# A nanobody against a Streptomyces DUF317 protein, swap by swap

The target was a DUF317 domain-containing protein from Streptomyces, possibly a single domain of the full protein. The binding site combined loops, a short helix and several strands, with acidic side chains scattered among aromatic and aliphatic ones. The binder was a 117-residue nanobody. Every structure and binding outcome here was a prediction, with no experimental measurement behind it.

Target sequence: MTHRTVTLPTLDHGEITLPEPSWCIGHEDAPQYRTDVAHEGREQALCLPTPDGPVVLLTAAMEQRPYTATALGTSPFVNVGFGGDWHPTGPAGLDAMANALVDQAAVLRTLARQLSAALGGGR

Starting nanobody: QVQLAESGGGLVQPGGSLRLSCSASGGIVFFNRVGWYRQAPGKQRELVASINIRSNGNTNYADSVKGRFTISRDNVEKRVYLEMNNLKPEDTAVYYCNAYRQGTSYWGQGTQVTVSS

Predicted starting complex, target first:
């Protein structure tokens, strides 16, 4: 991991210099309040194919808000977007989400086999 | 392509109120931050209020509008609002909705607010 910094203008603390995580994709040009300074990673999306075109099921990205006073804390997390909202998530939560998705993949494969048997293999 | 649309501007007497609305094609709820800026003739554009959509709804206000203006979001109507109360002539400006996501800033075309007798 490379130690890098970024210098950002703020509306309330002048210019600030802070660590720039390797996964951060950039920052707004316009000055923001220091409490709103954020690092974000590139969003990764799970898209499901449907007859009417692909549908985004969820998105996920690294995030960190180094000066936040909220319950999110100042450590990095992954923000998972689904259901019209965002869900800040740690490593154990991501593992739990991954396990649920793997389980559902097995269900879909079982249904596909059952449907194939019913349609043409009704042999 | 994302496009922002503002509405609710107009002419109002001092002490009056207006509510500005901002909507986005594709939905306002997926932006990291949404803000209202204003620019009066001959002045620099200034941040009036902002809200962190993605994280926890944290808000910030310019000192000149604290206590008079309120930024909020409505996930059902998929809009961000700026409630402006006790308006003063110095609030006269073009108000712009601004949003940020994934390295890109988006700007609306602006809506005029005029506070005059």
């Amino acid at each position: 991991m490379t130690h890098r910094t970024v210098t950002l203008p703020t509306l309330d603390h002048g210019e600030i210099t802070l660590p720039e995580p390797s996964w951060c994709i950039g920052h707004e040009d316009a000055p923001q309040y220091r409490t709103d300074v954020a690092h974000e990673g590139r969003e990764q999306a799970l898209c499901l194919p449907t007859p009417d075109g692909p549908v985004v099921l969820l998105t996920a990205a690294m995030e960190q808000r180094p000066y936040t006073a909220t319950a999110l804390g100042t450590s990095p997390f992954v923000n998972v977007g689904f259901g019209g909202d965002w869900h800040p998530t740690g490593p154990a939560g991501l593992d739990a989400m991954a396990n649920a998705l793997v389980d559902q993949a097995a269900v879909l494969r079982t249904l596909a086999r059952q449907l194939s048997a019913a349609l043409g293999g009704g042999r | 392509q994302v496009q922002l649309a503002e509405s609710g501007g107009g002419l109002v007497q001092p002490g009056g109120s207006l509510r500005l609305s901002c909507s986005a094609s594709g939905g306002i709820v997926f932006f990291n931050r949404v803000g209202w800026y204003r620019q009066a003739p001959g002045k620099q554009r200034e941040l009036v209020a902002s809200i962190n959509i993605r994280s926890n709804g944290n808000t910030n206000y310019a000192d000149s509008v604290k206590g008079r203006f309120t930024i909020s979001r409505d996930n059902v109507e998929k809009r961000v609002y700026l409630e402006m109360n006790n308006l003063k002539p110095e609030d006269t400006a073009v108000y712009y909705c601004n949003a940020y996501r994934q390295g890109t800033s988006y700007w609306g075309q602006g809506t005029q607010v005029t506070v005059s007798s």

Residues are numbered sequentially along each chain, without an antibody numbering scheme. Swaps always refer to the nanobody, and target residues are identified as such. Each round was compared with the parent sequence, the best design up to that point.

## CDR2 and position 100 of CDR3

Round 1 combined S50G, S55A and Y100Q, and was predicted to be damaging. S50 had hydrogen-bonded to target D36, and S55 to target E63 and R65; glycine and alanine lacked the hydroxyls to do so. Q100 kept the tyrosine's contact with target E28 but lost H27. Removing polar contacts probably hurt, though no single swap could be blamed.

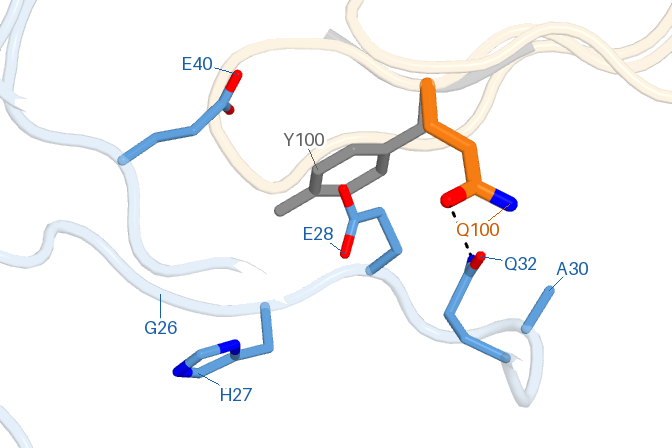
Y100Q near target H27 and E28, with the old side chain in gray, the new one in orange and target residues in blue. The close-ups each come from a single predicted structure, whose polar contacts are dashed; the text counts only contacts that most of the models share.

In round 2, Y100F was predicted to be tolerated, with no clear change in binding. Phenylalanine lay against target H27 and E28 just as tyrosine had, suggesting that the hydroxyl contributed little. The starting sequence remained the parent.

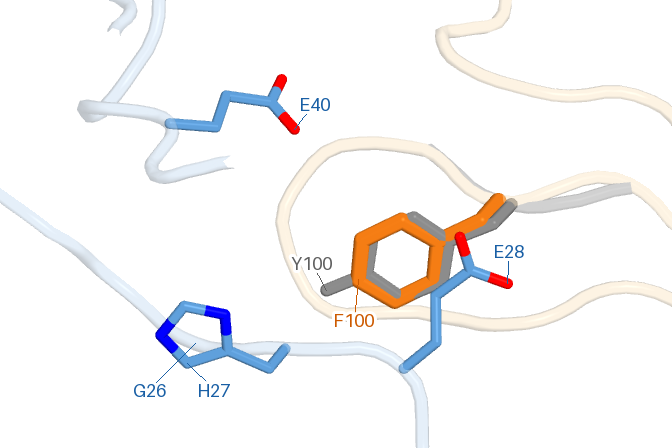
Y100F beside target G26, H27, E28 and E40.

Round 3 brought R54T, N56S and Y100M, giving a far poorer predicted binder. In the parent, R54 formed salt bridges with target E40 and E63 and rested on W86, while N56 touched target T70. Threonine offered neither arginine's charge nor its reach, but the variant could not be placed reliably on the target, so its contacts were unknown.

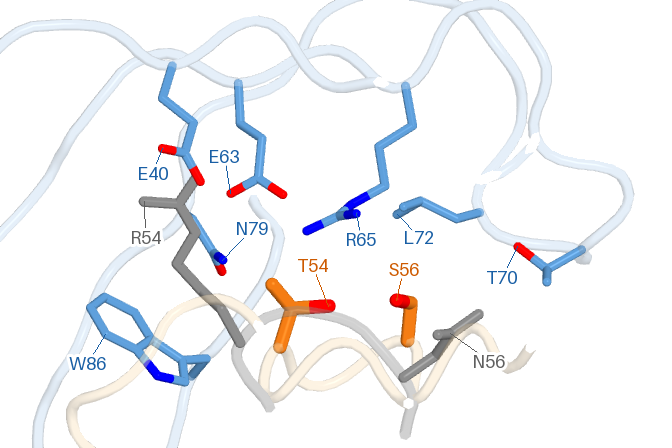
R54T and N56S with target E40, E63, T70 and W86.

## The edges of the three binding loops

Round 4, with F30D, G103L and S105N, was computed to be favorable. Glycine had only grazed the target, whereas L103 settled against target I25, G26 and H27. N105 added a hydrogen bond to target E28 where serine had no lasting contact, and position 30 stayed marginal, brushing target W86. The added surface and polar contact plausibly outweighed some contacts lost by neighboring Y100 and Q102. All three swaps entered the parent sequence.

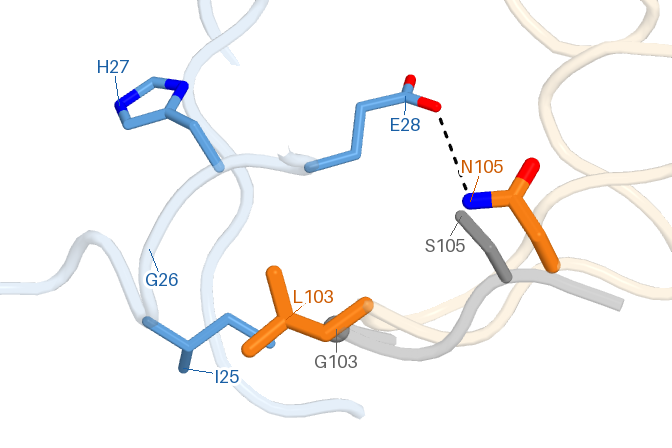
G103L and S105N along target I25, G26, H27 and E28.

In round 5, F31I, S55Y and L103V together were predicted to diminish binding. Y55 reached much further than serine, contacting target R65, L72, F77 and P88 and hydrogen-bonding to T70. V103 kept leucine's partners, while I31 lost a faint contact with target W86. Q102 also lost its hydrogen bond to the backbone of target E43, but the contacts offered no clear explanation for the decline.

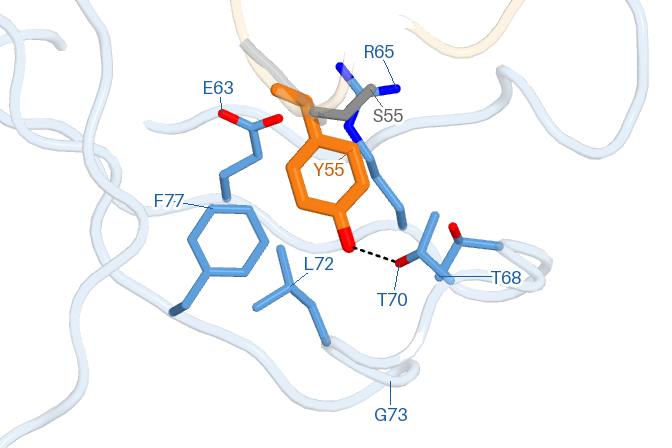
S55Y among target R65, T70, L72 and F77.

Round 6 tried N32Y, N58H and R101A, a set predicted to be tolerated without a clear gain. Y32 traded hydrogen bonds with target E40 and R65 for one with E43, and leaned on E40 and W86. H58 lost the hydrogen bond to target D36, and A101 lost the salt bridge to target E43. New contacts elsewhere, including a salt bridge from binder R73 to target D85, may have compensated. The parent stayed unchanged.

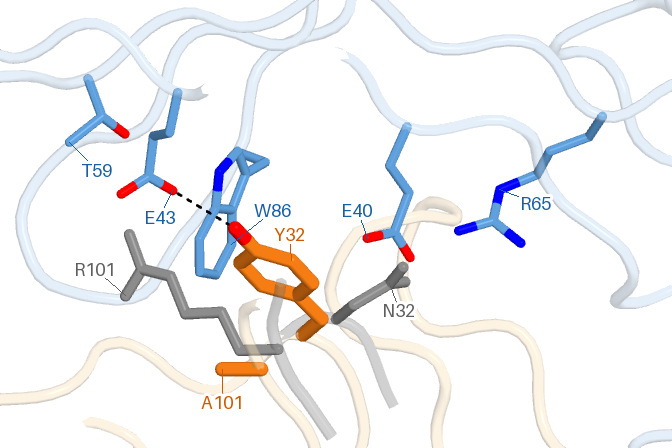
N32Y and R101A near target E40, E43, R65 and W86.

R54N, N58R and Y100H, in round 7, were computed to be strongly unfavorable. The swaps removed an arginine that now paired with target E43 and E63, an asparagine bonded to target D36, and a tyrosine resting on target E28. No dependable binding arrangement emerged. Losing R54 was again a possible cause, though the companion swaps confounded it.

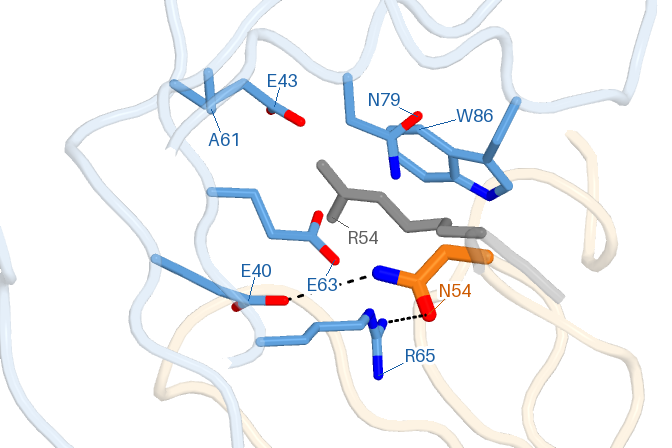
R54N with target E43, E63 and W86.

Round 8 introduced V29H, D30W and N32A, leaving predicted binding about the same. H29 preserved valine's contact with target G84 and its backbone hydrogen bond to W86, a bond that needs no particular side chain. W30, despite its size, only skimmed target W86. A32 gave up hydrogen bonds to target E40 and R65, suggesting that these were dispensable. The swaps were not retained.

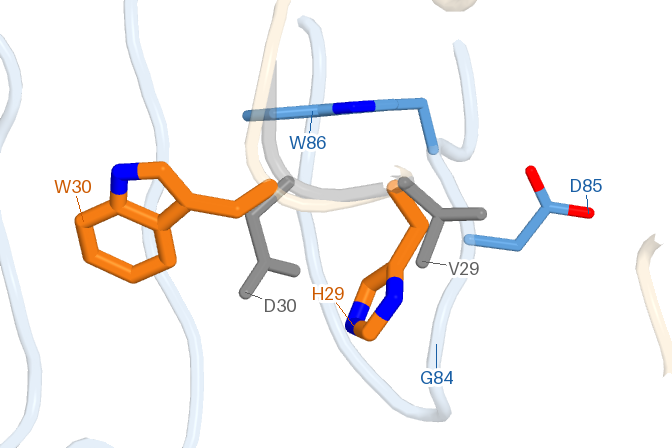
V29H and D30W beside target G84, D85 and W86.

## Around target D36 and R65

The lone swap of round 9, N56D, was predicted to boost binding. Asparagine had made only glancing contact with target L72; aspartate nestled against target R65, T70 and L72 and hydrogen-bonded to T68. The two side chains are nearly the same size, so a negative charge near the arginine plausibly helped, although no salt bridge appeared. N52 lost its hydrogen bond to target R65 along the way. D56 joined the parent sequence.

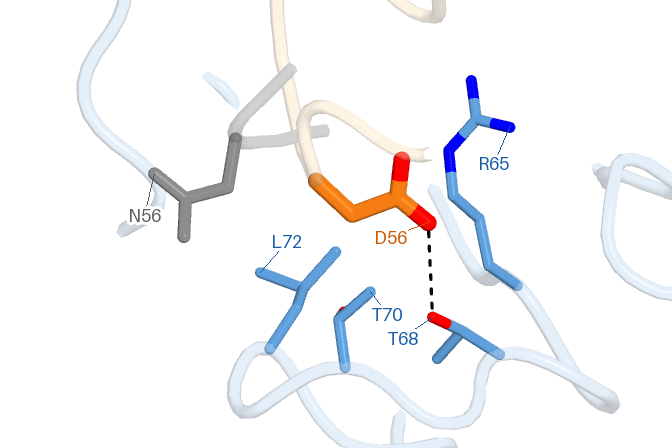
N56D with target R65, T68, T70 and L72.

Round 10 made N52K, a poorer predicted binder. Asparagine had hydrogen-bonded to target D36 and lain against R65. Lysine still touched D36 and bonded to its backbone, but brought a positive charge close to R65. D56 gained a salt bridge to that arginine while losing its bond to target T68. Repulsion and the rearrangement around it were likely costs.

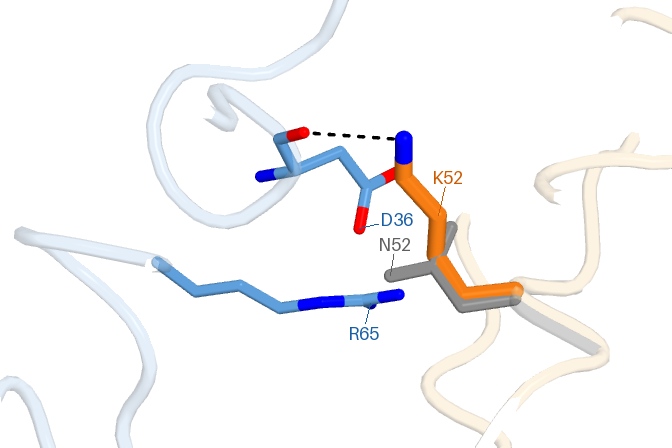
N52K near target D36 and R65.

In round 11, N32S, R54Y and D56Y were predicted to be severely damaging. Y54 hydrogen-bonded to target E63, R65 and N79, but could not replace arginine's salt bridge to E43. Y56 lost all steady contact with the target, and S32 exchanged a hydrogen bond to target E40 for contact with W86. Binder R33 also let go of target Q32. The tyrosine's new bonds apparently fell well short of covering these losses.

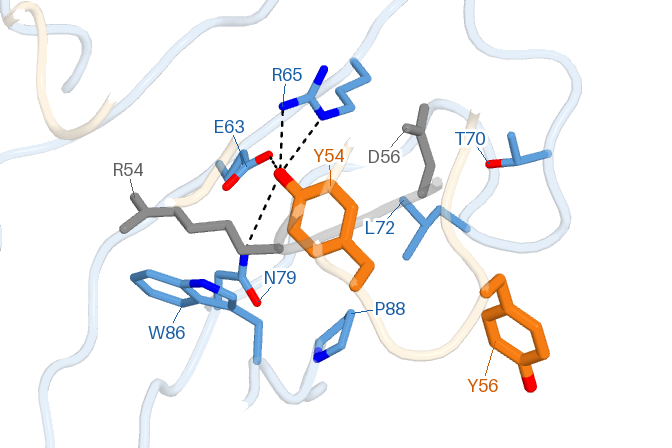
R54Y and D56Y with target E63, R65, T70, L72, N79 and W86.

R33L, in round 12, was computed to be unfavorable. Arginine had formed a salt bridge with target E28 and both touched and hydrogen-bonded to Q32. Leucine rested against target Q32 and D36 but could make neither polar interaction, and N52 lost its bond to target D36. This polar patch seemed to need more than a hydrophobic filler.

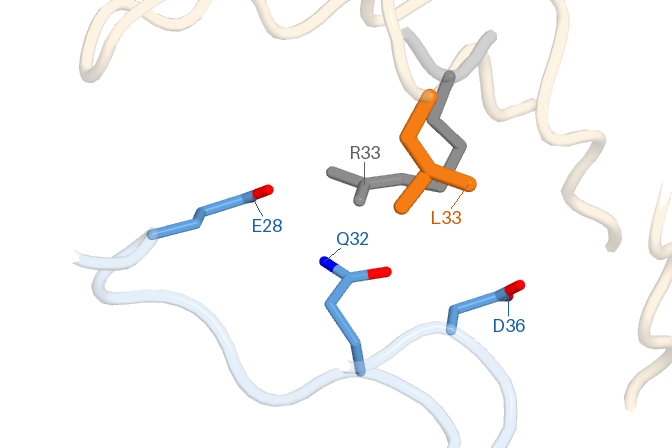
R33L among target E28, Q32 and D36.

Round 13 grouped N32T, N58S and R101I, and was predicted to diminish binding. All three new residues made only faint contact, giving up, respectively, the hydrogen bond to target E40, those to T35 and D36, and the salt bridge to E43. S55 also lost its bonds to target E63 and R65. Other swaps at these same positions had been tolerated in round 6, so the cost may have reflected a lack of compensating contacts.

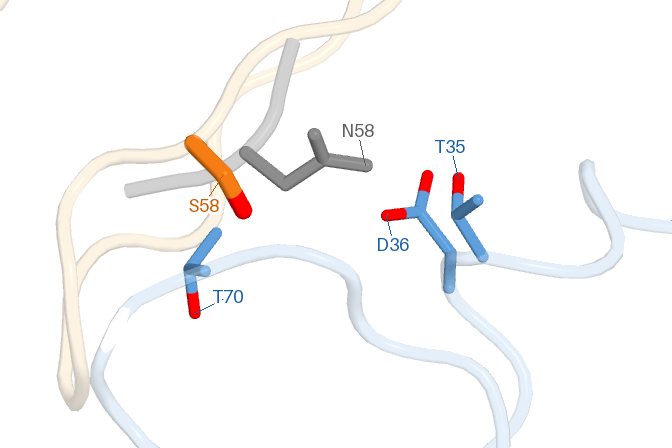
N58S near target T35, D36 and T70.

## From the target's I25 loop to its strands

Round 14 tested L103S, which was predicted to be damaging. Serine still reached target I25 but lost G26 and H27. This isolated swap suggested that leucine's bulk against the loop mattered, and that it had contributed to the predicted gain in round 4.

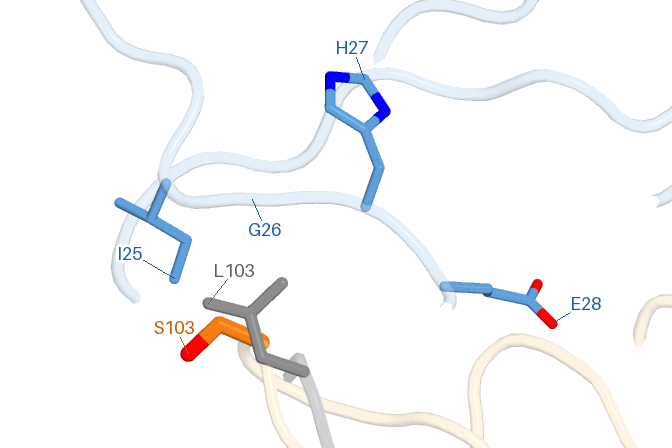
L103S along target I25, G26 and H27.

In round 15, R54Y alone gave a poorer predicted binder. Tyrosine kept the contact with target W86, but the salt bridge to E43 and a backbone hydrogen bond to N79 disappeared. Arginine's positive charge therefore seemed important among the target's glutamates, consistent with the earlier combinations that removed it.

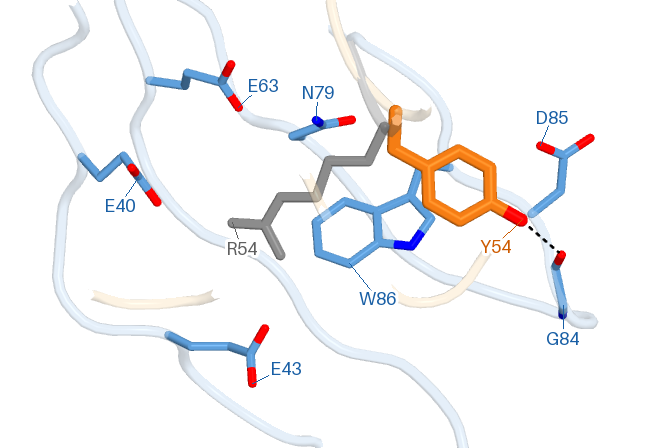
R54Y near target E43, N79 and W86.

Round 16 combined N52F, S55F and D56E, and was computed to be highly unfavorable. F52 stayed against target R65 but lost the hydrogen bond to D36. F55 traded bonds to target E63 and R65 for contact with L72, F77 and P88. E56 kept aspartate's charge, yet lost target R65 and T68 and scarcely reached T70 and L72. With N58 and N60 also losing target T35, the larger side chains seemed to have disrupted a close polar fit.

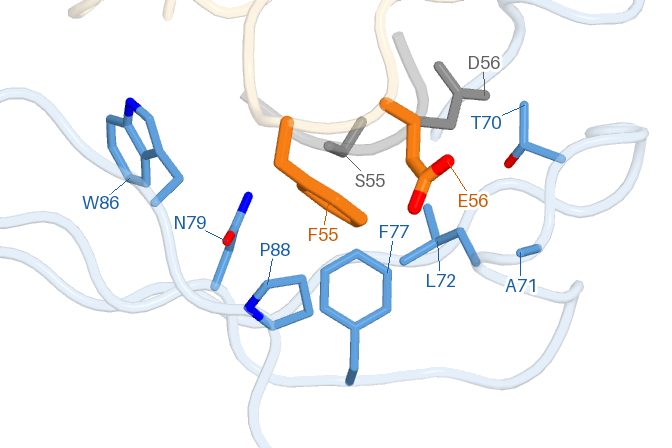
S55F and D56E near target T70, L72, F77 and P88, with the old binder laid onto the new pose.

Q102R, in round 17, was predicted to diminish binding. Glutamine had hydrogen-bonded to the backbone of target G41 and E43. Arginine stayed against E43 and formed a salt bridge with it, but lost those backbone bonds. The amide's fit was probably worth more than another positive charge at a glutamate that R54 and R101 already engaged in the parent.

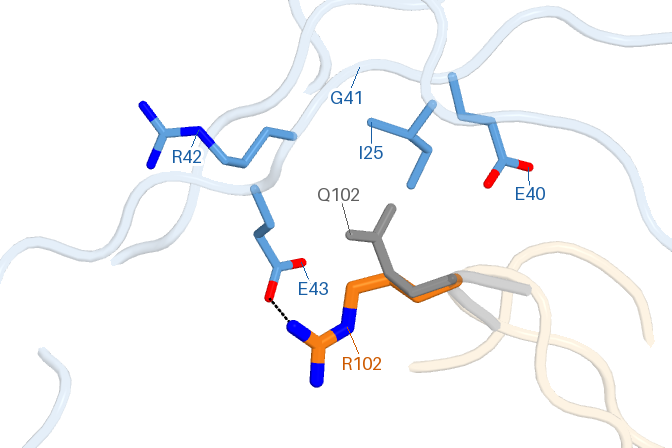
Q102R beside target G41, R42 and E43.

Round 18, with R33V, N58Y and L103R, produced a much poorer predicted binder. It replaced the residues serving target E28 and Q32, T35 and D36, and the I25 to H27 stretch. The modelled placement was too uncertain to reveal new contacts, although single swaps had already shown positions 33 and 103 to be sensitive.

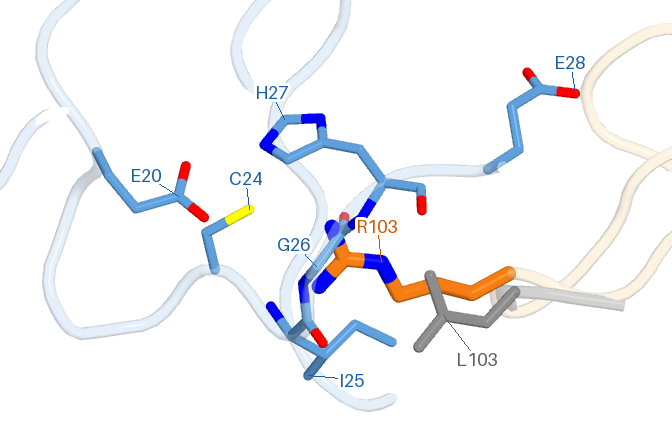
L103R near target I25, G26 and H27, with the variant laid onto the earlier design's pose.

## What this target wants from a binder

The best design was the parent established in round 9, carrying F30D, N56D, G103L and S105N. It was a far better predicted binder than the starting nanobody, with a confidently modelled interface.

Final nanobody: QVQLAESGGGLVQPGGSLRLSCSASGGIVDFNRVGWYRQAPGKQRELVASINIRSDGNTNYADSVKGRFTISRDNVEKRVYLEMNNLKPEDTAVYYCNAYRQLTNYWGQGTQVTVSS

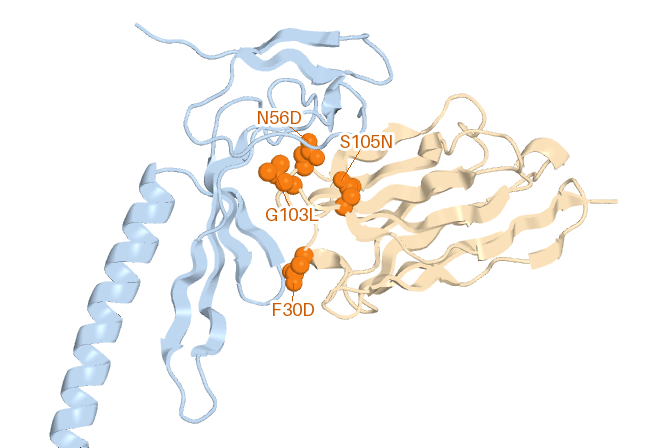
The final complex, with the target in pale blue, the binder in pale orange and side chains that differ from the start as orange spheres.

The predictions favored arginine at two binder positions: R33, facing target E28 and Q32, and R54, pairing with target E43 while resting on W86. In CDR2 they favored compact polar residues: N52 at target D36, S55 at target E63 and R65, and D56 beside target R65, T68, T70 and L72. In CDR3 they favored glutamine at 102 for the backbone of target G41 and E43, and leucine at 103 to cover target I25 to H27.

N58 bonded to target T35 and D36, and framework residues L47, N60 and Y61, never varied, held the region around target Y33. Positions 29, 30 and 32 appeared more permissive, and 100 accepted either tyrosine or phenylalanine.

The predictions argued against removing either key arginine, placing lysine at 52 beside target R65, or shrinking L103 to serine. Aromatics at 52, 55 and 56 also fared poorly, though only combinations tested them. Even on this acidic surface, an extra positive charge was not favored when it displaced a well-placed hydrogen bond.